# Editing a minibinder against a STAS/SEC14 domain protein

The target, a STAS/SEC14 domain-containing protein from Undibacterium: MKTVKNSTVQHAQGAFKQHGRVDMALRGKTISVQACGPFNLELMNALVALEGEFLSSHVGQGPFTEIVEFSGSVLASPEVMVGHAELLKMLKGAGLAHKATAYVIPAHLEGLAFMRPVAIKNYSALDWPFAIFDNLDEANLWIRDFA

The starting design, a helical minibinder of 94 residues: SDDDDADFDELVRGFRRTVGEAEGFSDIALEIIIDNGEYLIRKLRRLRRAVRDSDDDSSSARSRIRSYNLKIGQARFLVRVLRAIYRRKLRRRQ

Computed backbone of the complex, before any changes:
């Protein structure tokens, strides 16, 4: 299994501090993401750059499955929510959507009650297989059905 | 349309629950959830305006407008609660 690490910290641009952090690593055919919120617009810009680097580095190696582990907060600013939904649409339209995405969100994590219906709507609108779990083991079991 | 109304019921309920937890939020988290509340209000007003601008004058259309009015009122109240929490936290630091 290969592990490739990228981080949104490397893509910070502009005069404003970004909030939150996203790290990606490829583990076999599964993208392992650690996302520490809350999330603002500066982080969204860094995430777009990180996705671009990831796709360029792995041309022809997909399709992938994805697991995103949340810490800190799942709250995202309105600009991030809109930007992320647009990113998903662009990936789907380009044939780069993942075979499935699982979020791991601890049951008590800040913002879950508000962000859950947003996330579910965004993925279901694109027929993109998606589920939320409160632990990594269940997410791993679920994601294997799409491997 | 009708699927949008059900989705916004869930969003307002999620927003209300999140406001119930907001005493423990950081300043940044409070700013973000306030922004989300204001964004939610703007979306609801836009959806209400779309129904008002349509040629549909049915009882169903009027019911949808009343539903949007209720959701807007609820969201506006919750944003006021969040702003009060935020102001109180700022005063305690001064």
């Amino acid at each position: 299994m290969k592990t490739v690490k990228n981080s949104t910290v490397q893509h910070a641009q502009g005069a404003f501090k970004q909030h939150g952090r996203v790290d990606m690593a490829l583990r076999g055919k599964t993208i392992s993401v650690q996302a520490c919120g809350p999330f603002n617009l500066e982080l969204m810009n860094a995430l777009v750059a990180l996705e671009g680097e990831f796709l360029s580095s792995h041309v022809g190696q997909g399709p992938f499955t994805e697991i995103v582990e949340f810490s800190g907060s799942v709250l995202a600013s309105p600009e991030v929510m809109v930007g992320h939904a647009e990113l998903l649409k662009m990936l789907k339209g380009a044939g780069l959507a993942h075979k499935a995405t699982a979020y791991v969100i601890p049951a008590h994590l800040e913002g879950l009650a508000f962000m859950r219906p947003v996330a579910i709507k965004n993925y279901s609108a694109l027929d993109w297989p998606f589920a939320i779990f409160d632990n990594l083991d269940e997410a791993n079991l679920w994601i294997r059905d799409f491997a | 349309s009708d699927d949008d109304d059900a989705d916004f019921d869930e969003l307002v309920r999620g927003f209300r629950r999140t406001v119930g937890e907001a005493e423990g939020f950081s300043d940044i988290a409070l700013e973000i959830i306030i922004d989300n509340g204001e964004y939610l209000i703007r979306k609801l007003r836009r959806l209400r305006r779309a129904v008002r601008d349509s040629d549909d004058d049915s009882s169903s259309a009027r019911s949808r407008i009343r539903s949007y009015n209720l959701k807007i009122g609820q969201a506006r109240f919750l944003v006021r609660v969040l702003r009060a929490i935020y102001r109180r936290k700022l005063r305690r630091r001064q």

The binder's first helix lies along the target's A113, F114, P117 and K121. Its second helix meets H19, P38, the stretch from L75 to P78, and F114 again, while the connecting loop touches L75 and E110.

All structures and changes in binding described here are computed, and none has been measured. Each candidate is built from the baseline, the best design so far, and compared with it.

## 1. Y39F

Y39F is predicted to be neutral, so the starting design remains the baseline. In the binder's second helix, tyrosine and phenylalanine both rest against the target's P78. The edit removes only a hydroxyl, which suggests that the ring is enough for this contact.

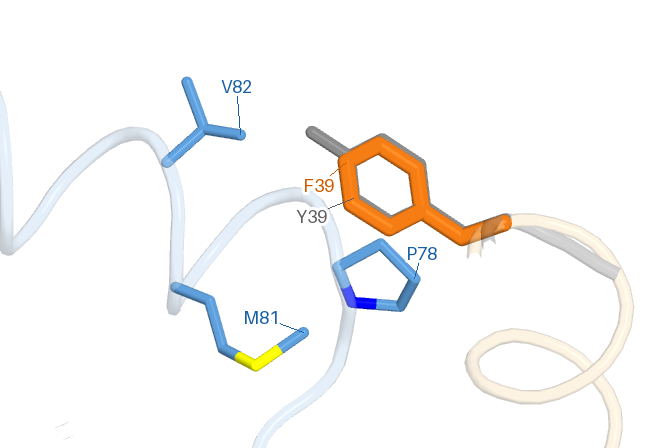
Y39F beside the target's P78, M81 and V82, with the old side chain gray, the new one orange and target residues blue, as in all close-ups. Each close-up shows one of several predicted models, with close polar atoms joined by dashes; only those that persist from model to model count as bonds in the text.

## 2. L11W + F25K + Y39I

L11W + F25K + Y39I greatly underperforms in silico and is discarded. In the baseline, L11 meets the target's P117, F25 meets L75 and E110, and Y39 meets P78. The candidate cannot be placed reliably on the target, so its contacts are unknown. Added bulk, a new charge and lost rings could all contribute.

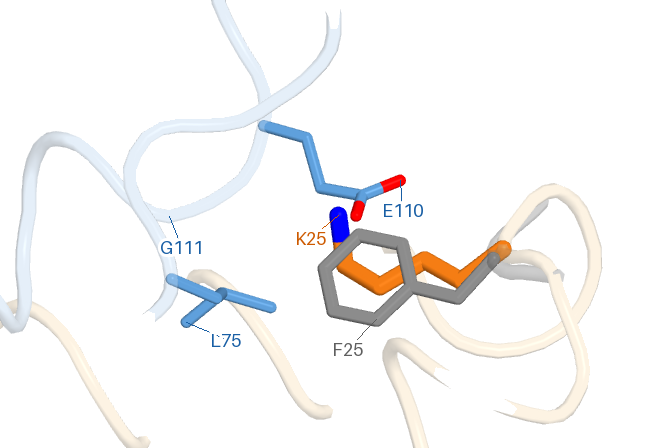
F25K near the target's L75, E110 and G111, with the candidate laid onto the baseline pose.

## 3. D7I

With D7I, predicted binding is unchanged, and D7 stays. This first-helix aspartate lies against the target's K121 and forms a salt bridge with it. Isoleucine keeps the contact without the charge. The bridge seems dispensable, perhaps because the binder's D4 also pairs with that lysine.

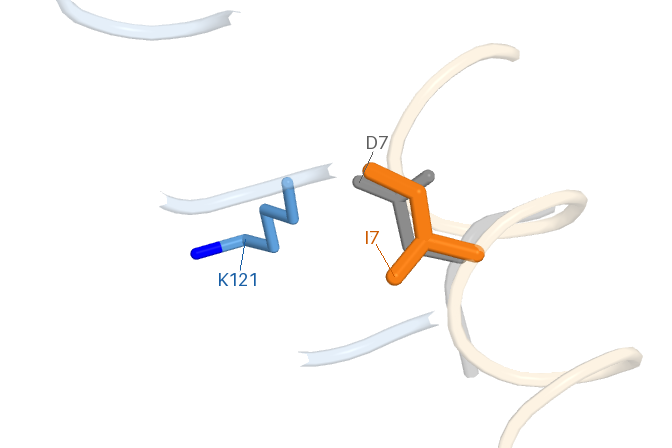
D7I next to the target's K121.

## 4. D35V

D35V is predicted to be deleterious and is dropped. Both side chains touch the target's P78 from the second helix, so the contacts do not explain the loss. A nonpolar residue might seem a natural partner for proline, but this position may prefer a polar one.

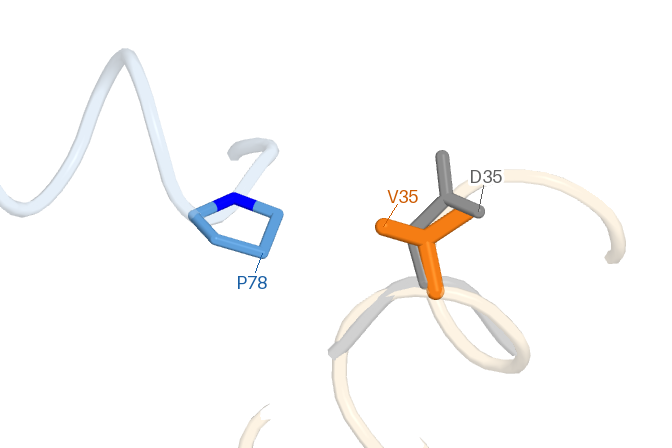
D35V beside the target's P78.

## 5. F25I

Predicted binding is sharply reduced by F25I, which is rejected. The phenylalanine in the binder's loop lies against the target's L75 and E110, and with isoleucine no dependable binding arrangement emerges. Hydrophobicity alone appears insufficient, as a short, branched side chain cannot offer the broad face of a ring. Losing F25 may also account for much of candidate 2's result.

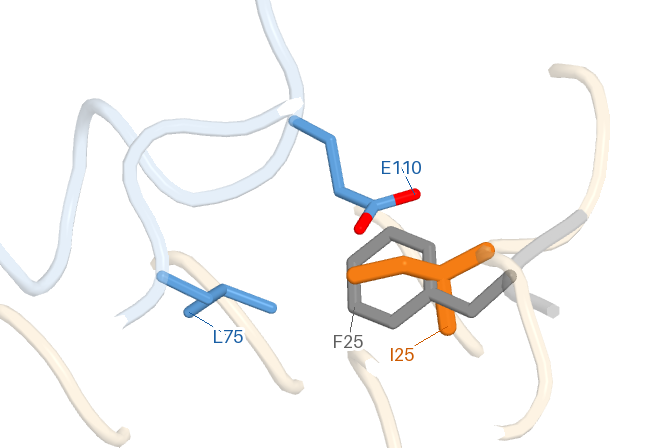
F25I near the target's L75 and E110, with the candidate laid onto the baseline pose.

## 6. L11I

L11I is predicted to be beneficial and becomes the baseline. Leucine in the first helix touches the target's P117, whereas isoleucine reaches V118 as well. The binder shifts, bringing its F8 against the target's K121 and its Y39 against V82, while its E10 draws away from P117. The two side chains are isomers, so the gain probably comes from shape: branching nearer the backbone may seat the helix better on this nonpolar patch.

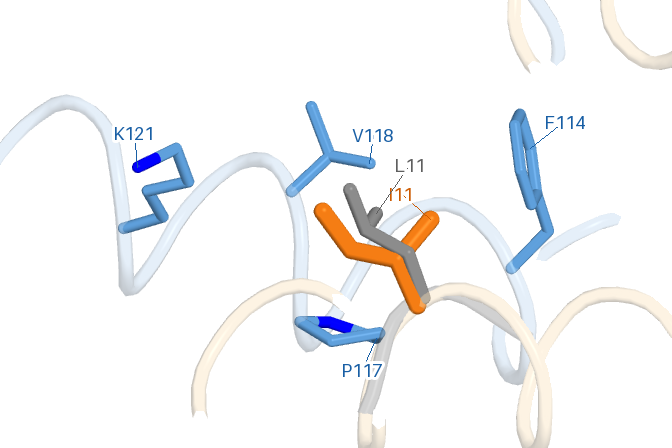
L11I with the target's F114, P117, V118 and K121, the old binder laid onto the new pose.

## 7. T18S + E38S + F77E

T18S + E38S + F77E outperforms the baseline in silico, and all three edits are carried forward. Like threonine, serine at position 18 in the first helix hydrogen-bonds to the backbone of the target's F114, but it loses the nonpolar contact with that residue. The binder's I33 also loses touch with F114. Positions 38 and 77, in the second and third helices, make no lasting target contact before or after. The contacts leave the gain unexplained, and no single edit can be credited.

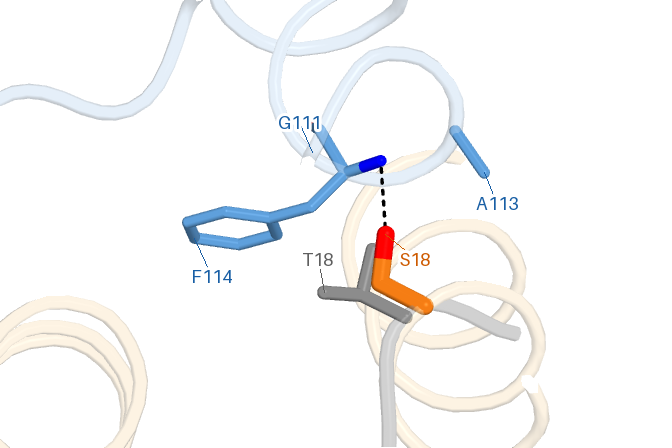
T18S near the target's G111, A113 and F114.

## 8. N36D

Predicted binding is improved by N36D, which joins the baseline. Asparagine in the second helix hydrogen-bonds to the backbone of the target's A76 and touches P78 and F114. Aspartate gives up that bond, keeps the other contacts and adds M81, while the binder's I11 now reaches F114. A closer fit may outweigh the lost bond, although the contacts do not show why a negative charge suits this largely nonpolar spot.

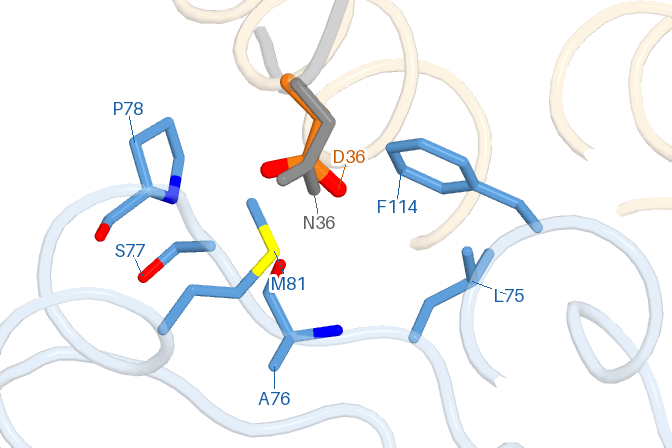
N36D among the target's L75, A76, S77, P78, M81 and F114.

## 9. S18V + I32M + Y39F

S18V + I32M + Y39F is predicted to be very harmful and is set aside. The binder adopts a different pose. Valine cannot make serine's side-chain hydrogen bond and only grazes the target's F114. In the second helix, methionine keeps I32's contacts with P38, L75, A76 and S77 and adds H19, F39 and N40. The binder's residue 39 leaves P78 and V82 for the target's F16 and L41.

Extra contacts evidently do not guarantee a better predicted fit. Y39F was neutral on an earlier baseline, which casts suspicion on the other two edits or on the combination.

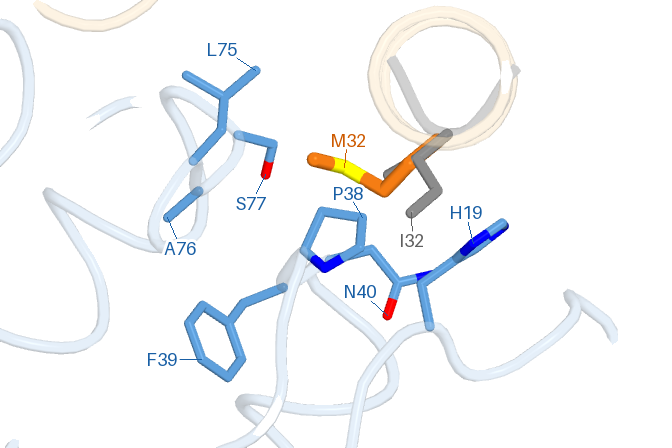
I32M with the target's H19, P38, F39, N40, L75, A76 and S77, the old binder laid onto the new pose.

## 10. D35E

D35E is predicted to be harmless but brings no gain, so D35 stays. Glutamate preserves the contact with the target's P78, though its charge comes close to the similarly charged E79. Taken with D35V, this suggests that an acidic or polar side chain matters more here than exact length.

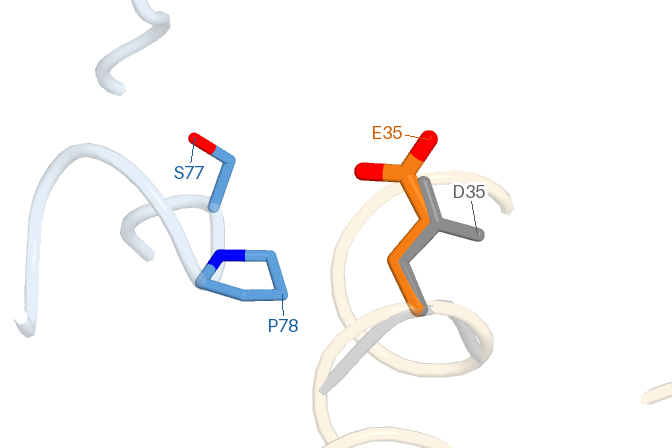
D35E beside the target's S77 and P78.

## 11. E10N + F15L + I33V

E10N + F15L + I33V underperforms in silico, leaving the baseline as it is. Position 10 only brushes the target's P117 either way, and leucine at 15 still touches F114. I33, which in this baseline meets both L75 and F114, keeps only L75 as valine. The binder's A29 gains contact with E110, but its G14 loses a backbone-to-backbone hydrogen bond with F114. A looser hold around F114 is a plausible cause, though the edits cannot be separated.

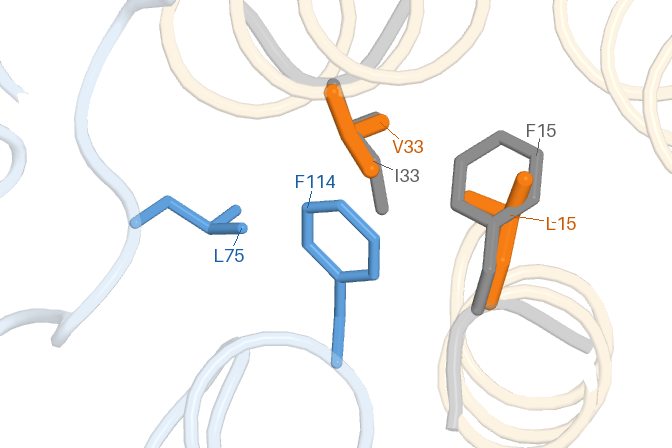
I33V and F15L near the target's L75 and F114.

## 12. F25M

F25M is predicted to be strongly deleterious and is not kept. Methionine makes only faint contact with the target's L75 and E110, where the ring sat firmly. The first helix changes partners too: D7 moves from K121 to P117, F8 loses K121, and I11 loses V118. The binder's E10 gains contact with A113 and a salt bridge to R116, evidently without compensating. As with F25I, an aliphatic side chain seems unable to replace the ring, which may help position the whole binder.

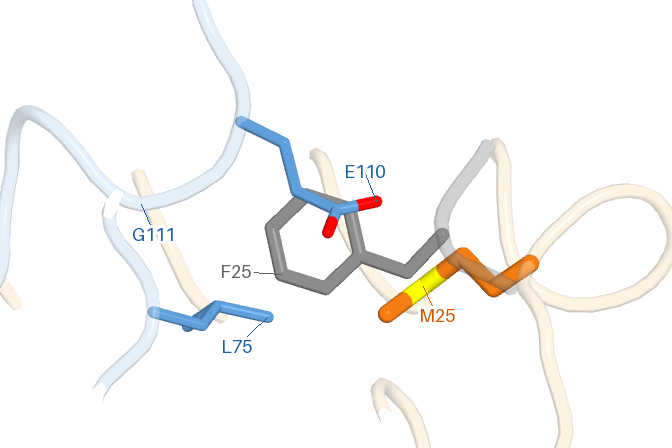
F25M near the target's L75, E110 and G111.

## 13. F15M

With F15M, predicted binding is greatly reduced, and the baseline stands. The first-helix phenylalanine lies against the target's F114, which methionine scarcely reaches. The binder shifts, and again D7 and F8 lose their packing against K121 while I11 loses V118. Contact between the aromatic rings probably steadies the helix, a reading also consistent with the poorer result of the candidate containing F15L.

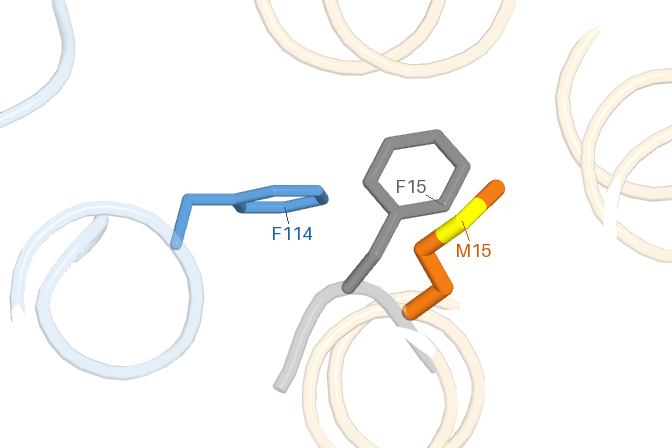
F15M beside the target's F114.

## 14. I28Y

I28Y leaves predicted binding unchanged, so I28 is retained. Isoleucine in the second helix touches the target's H19. Tyrosine keeps that contact, reaches P38 and hydrogen-bonds to N40. There appears to be room for a larger side chain, but the new bond may merely replace one with water.

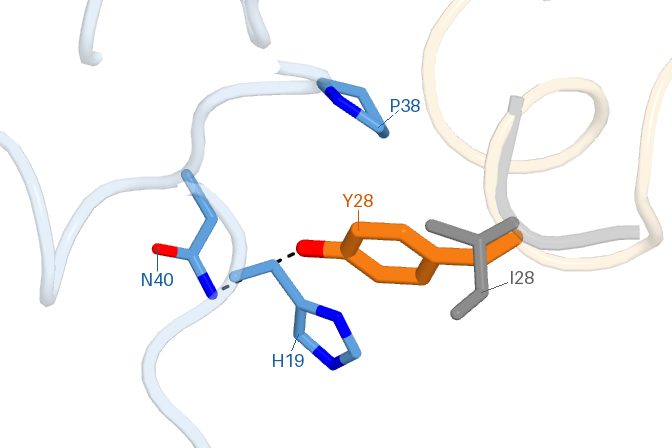
I28Y with the target's H19, P38 and N40.

## 15. I33Y

I33Y underperforms by a wide margin in silico and is rejected. Isoleucine fits against the target's L75 and F114, while the tyrosine candidate has no trustworthy placement on the target. A large ring with a polar tip probably crowds this nonpolar space. Since the candidate containing I33V also fared worse, the position may be particular about size.

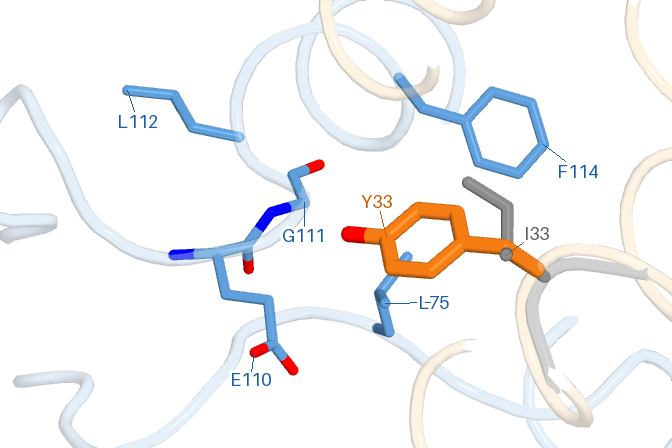
I33Y near the target's L75, E110, G111, L112 and F114, with the candidate laid onto the baseline pose.

## 16. S18L

S18L is predicted to be neutral, and serine remains. The hydrogen bond to the backbone of the target's F114 gives way to nonpolar contacts with F114 and P78, in a different pose. That bond therefore seems replaceable, at least when the binder can rearrange, and its loss alone need not explain candidate 9.

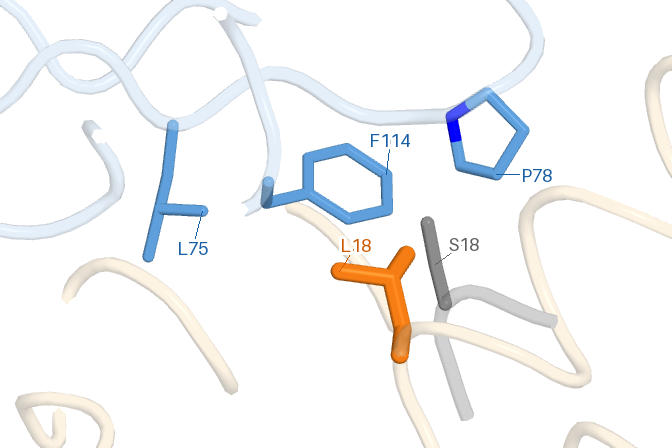
S18L with the target's L75, P78 and F114, the old binder laid onto the new pose.

## 17. D4R

D4R is predicted to be harmful and is discarded. Aspartate near the start of the first helix forms a salt bridge with the target's K121, whereas arginine lies against V82 and E86. The binder shifts, gaining a hydrogen bond from its S26 backbone to E110 and contact between I28 and P38, but D7 loses its own bridge to K121. Reversing the charge probably pushes the helix away from the lysine, a greater disturbance than removing a charge with D7I.

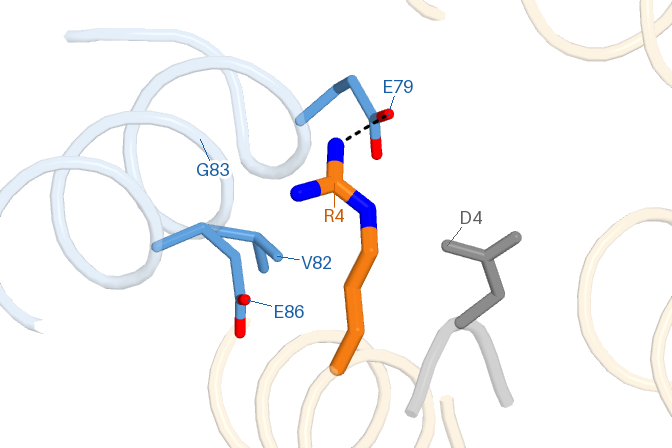
D4R with the target's E79, V82, G83 and E86, the old binder laid onto the new pose.

## The resulting design

The best design is candidate 8, which carries L11I + T18S + N36D + E38S + F77E. Its predicted binding is greatly improved over the start, and its interface is modelled with confidence.

Its sequence: SDDDDADFDEIVRGFRRSVGEAEGFSDIALEIIIDDGSYLIRKLRRLRRAVRDSDDDSSSARSRIRSYNLKIGQARELVRVLRAIYRRKLRRRQ

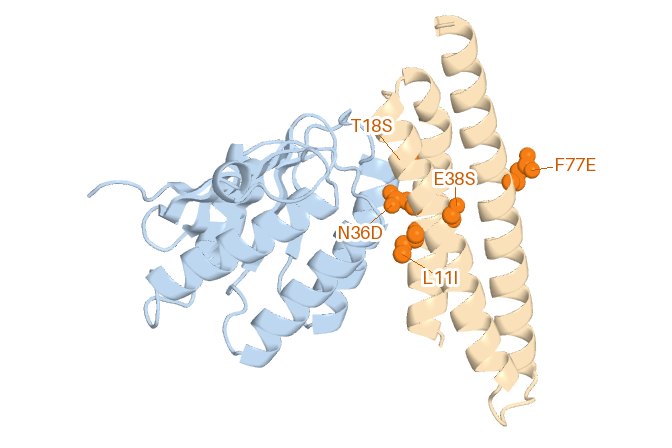
The final complex, with the target pale blue, the binder pale orange and the side chains that differ from the start shown as orange spheres.

## What this target wants from a binder

The predictions favor a close nonpolar fit around the target's F114 and L75. On the binder, this means phenylalanine at 15 against F114, phenylalanine at 25 against L75 and E110, and isoleucine at 33 touching L75 and F114. Isoleucine is preferred to leucine at 11, where it covers F114, P117 and V118. I32 lies across P38 and L75 to S77, though it is never tested alone.

Around the target's P78, the predictions favor aspartate over asparagine at binder position 36 and either acid over valine at 35, and they accept tyrosine or phenylalanine at 39. Near K121, they favor keeping aspartate at 4. Positions 7, 18 and 28 are more forgiving, tolerating isoleucine, leucine and tyrosine respectively, although leucine at 18 changes the pose.

The predictions argue against aliphatic replacements for the rings at 15 and 25, a bulky ring at 33 and a positive charge at 4. Across the interface, they reward a snug fit at the nonpolar core more consistently than extra hydrogen bonds or salt bridges.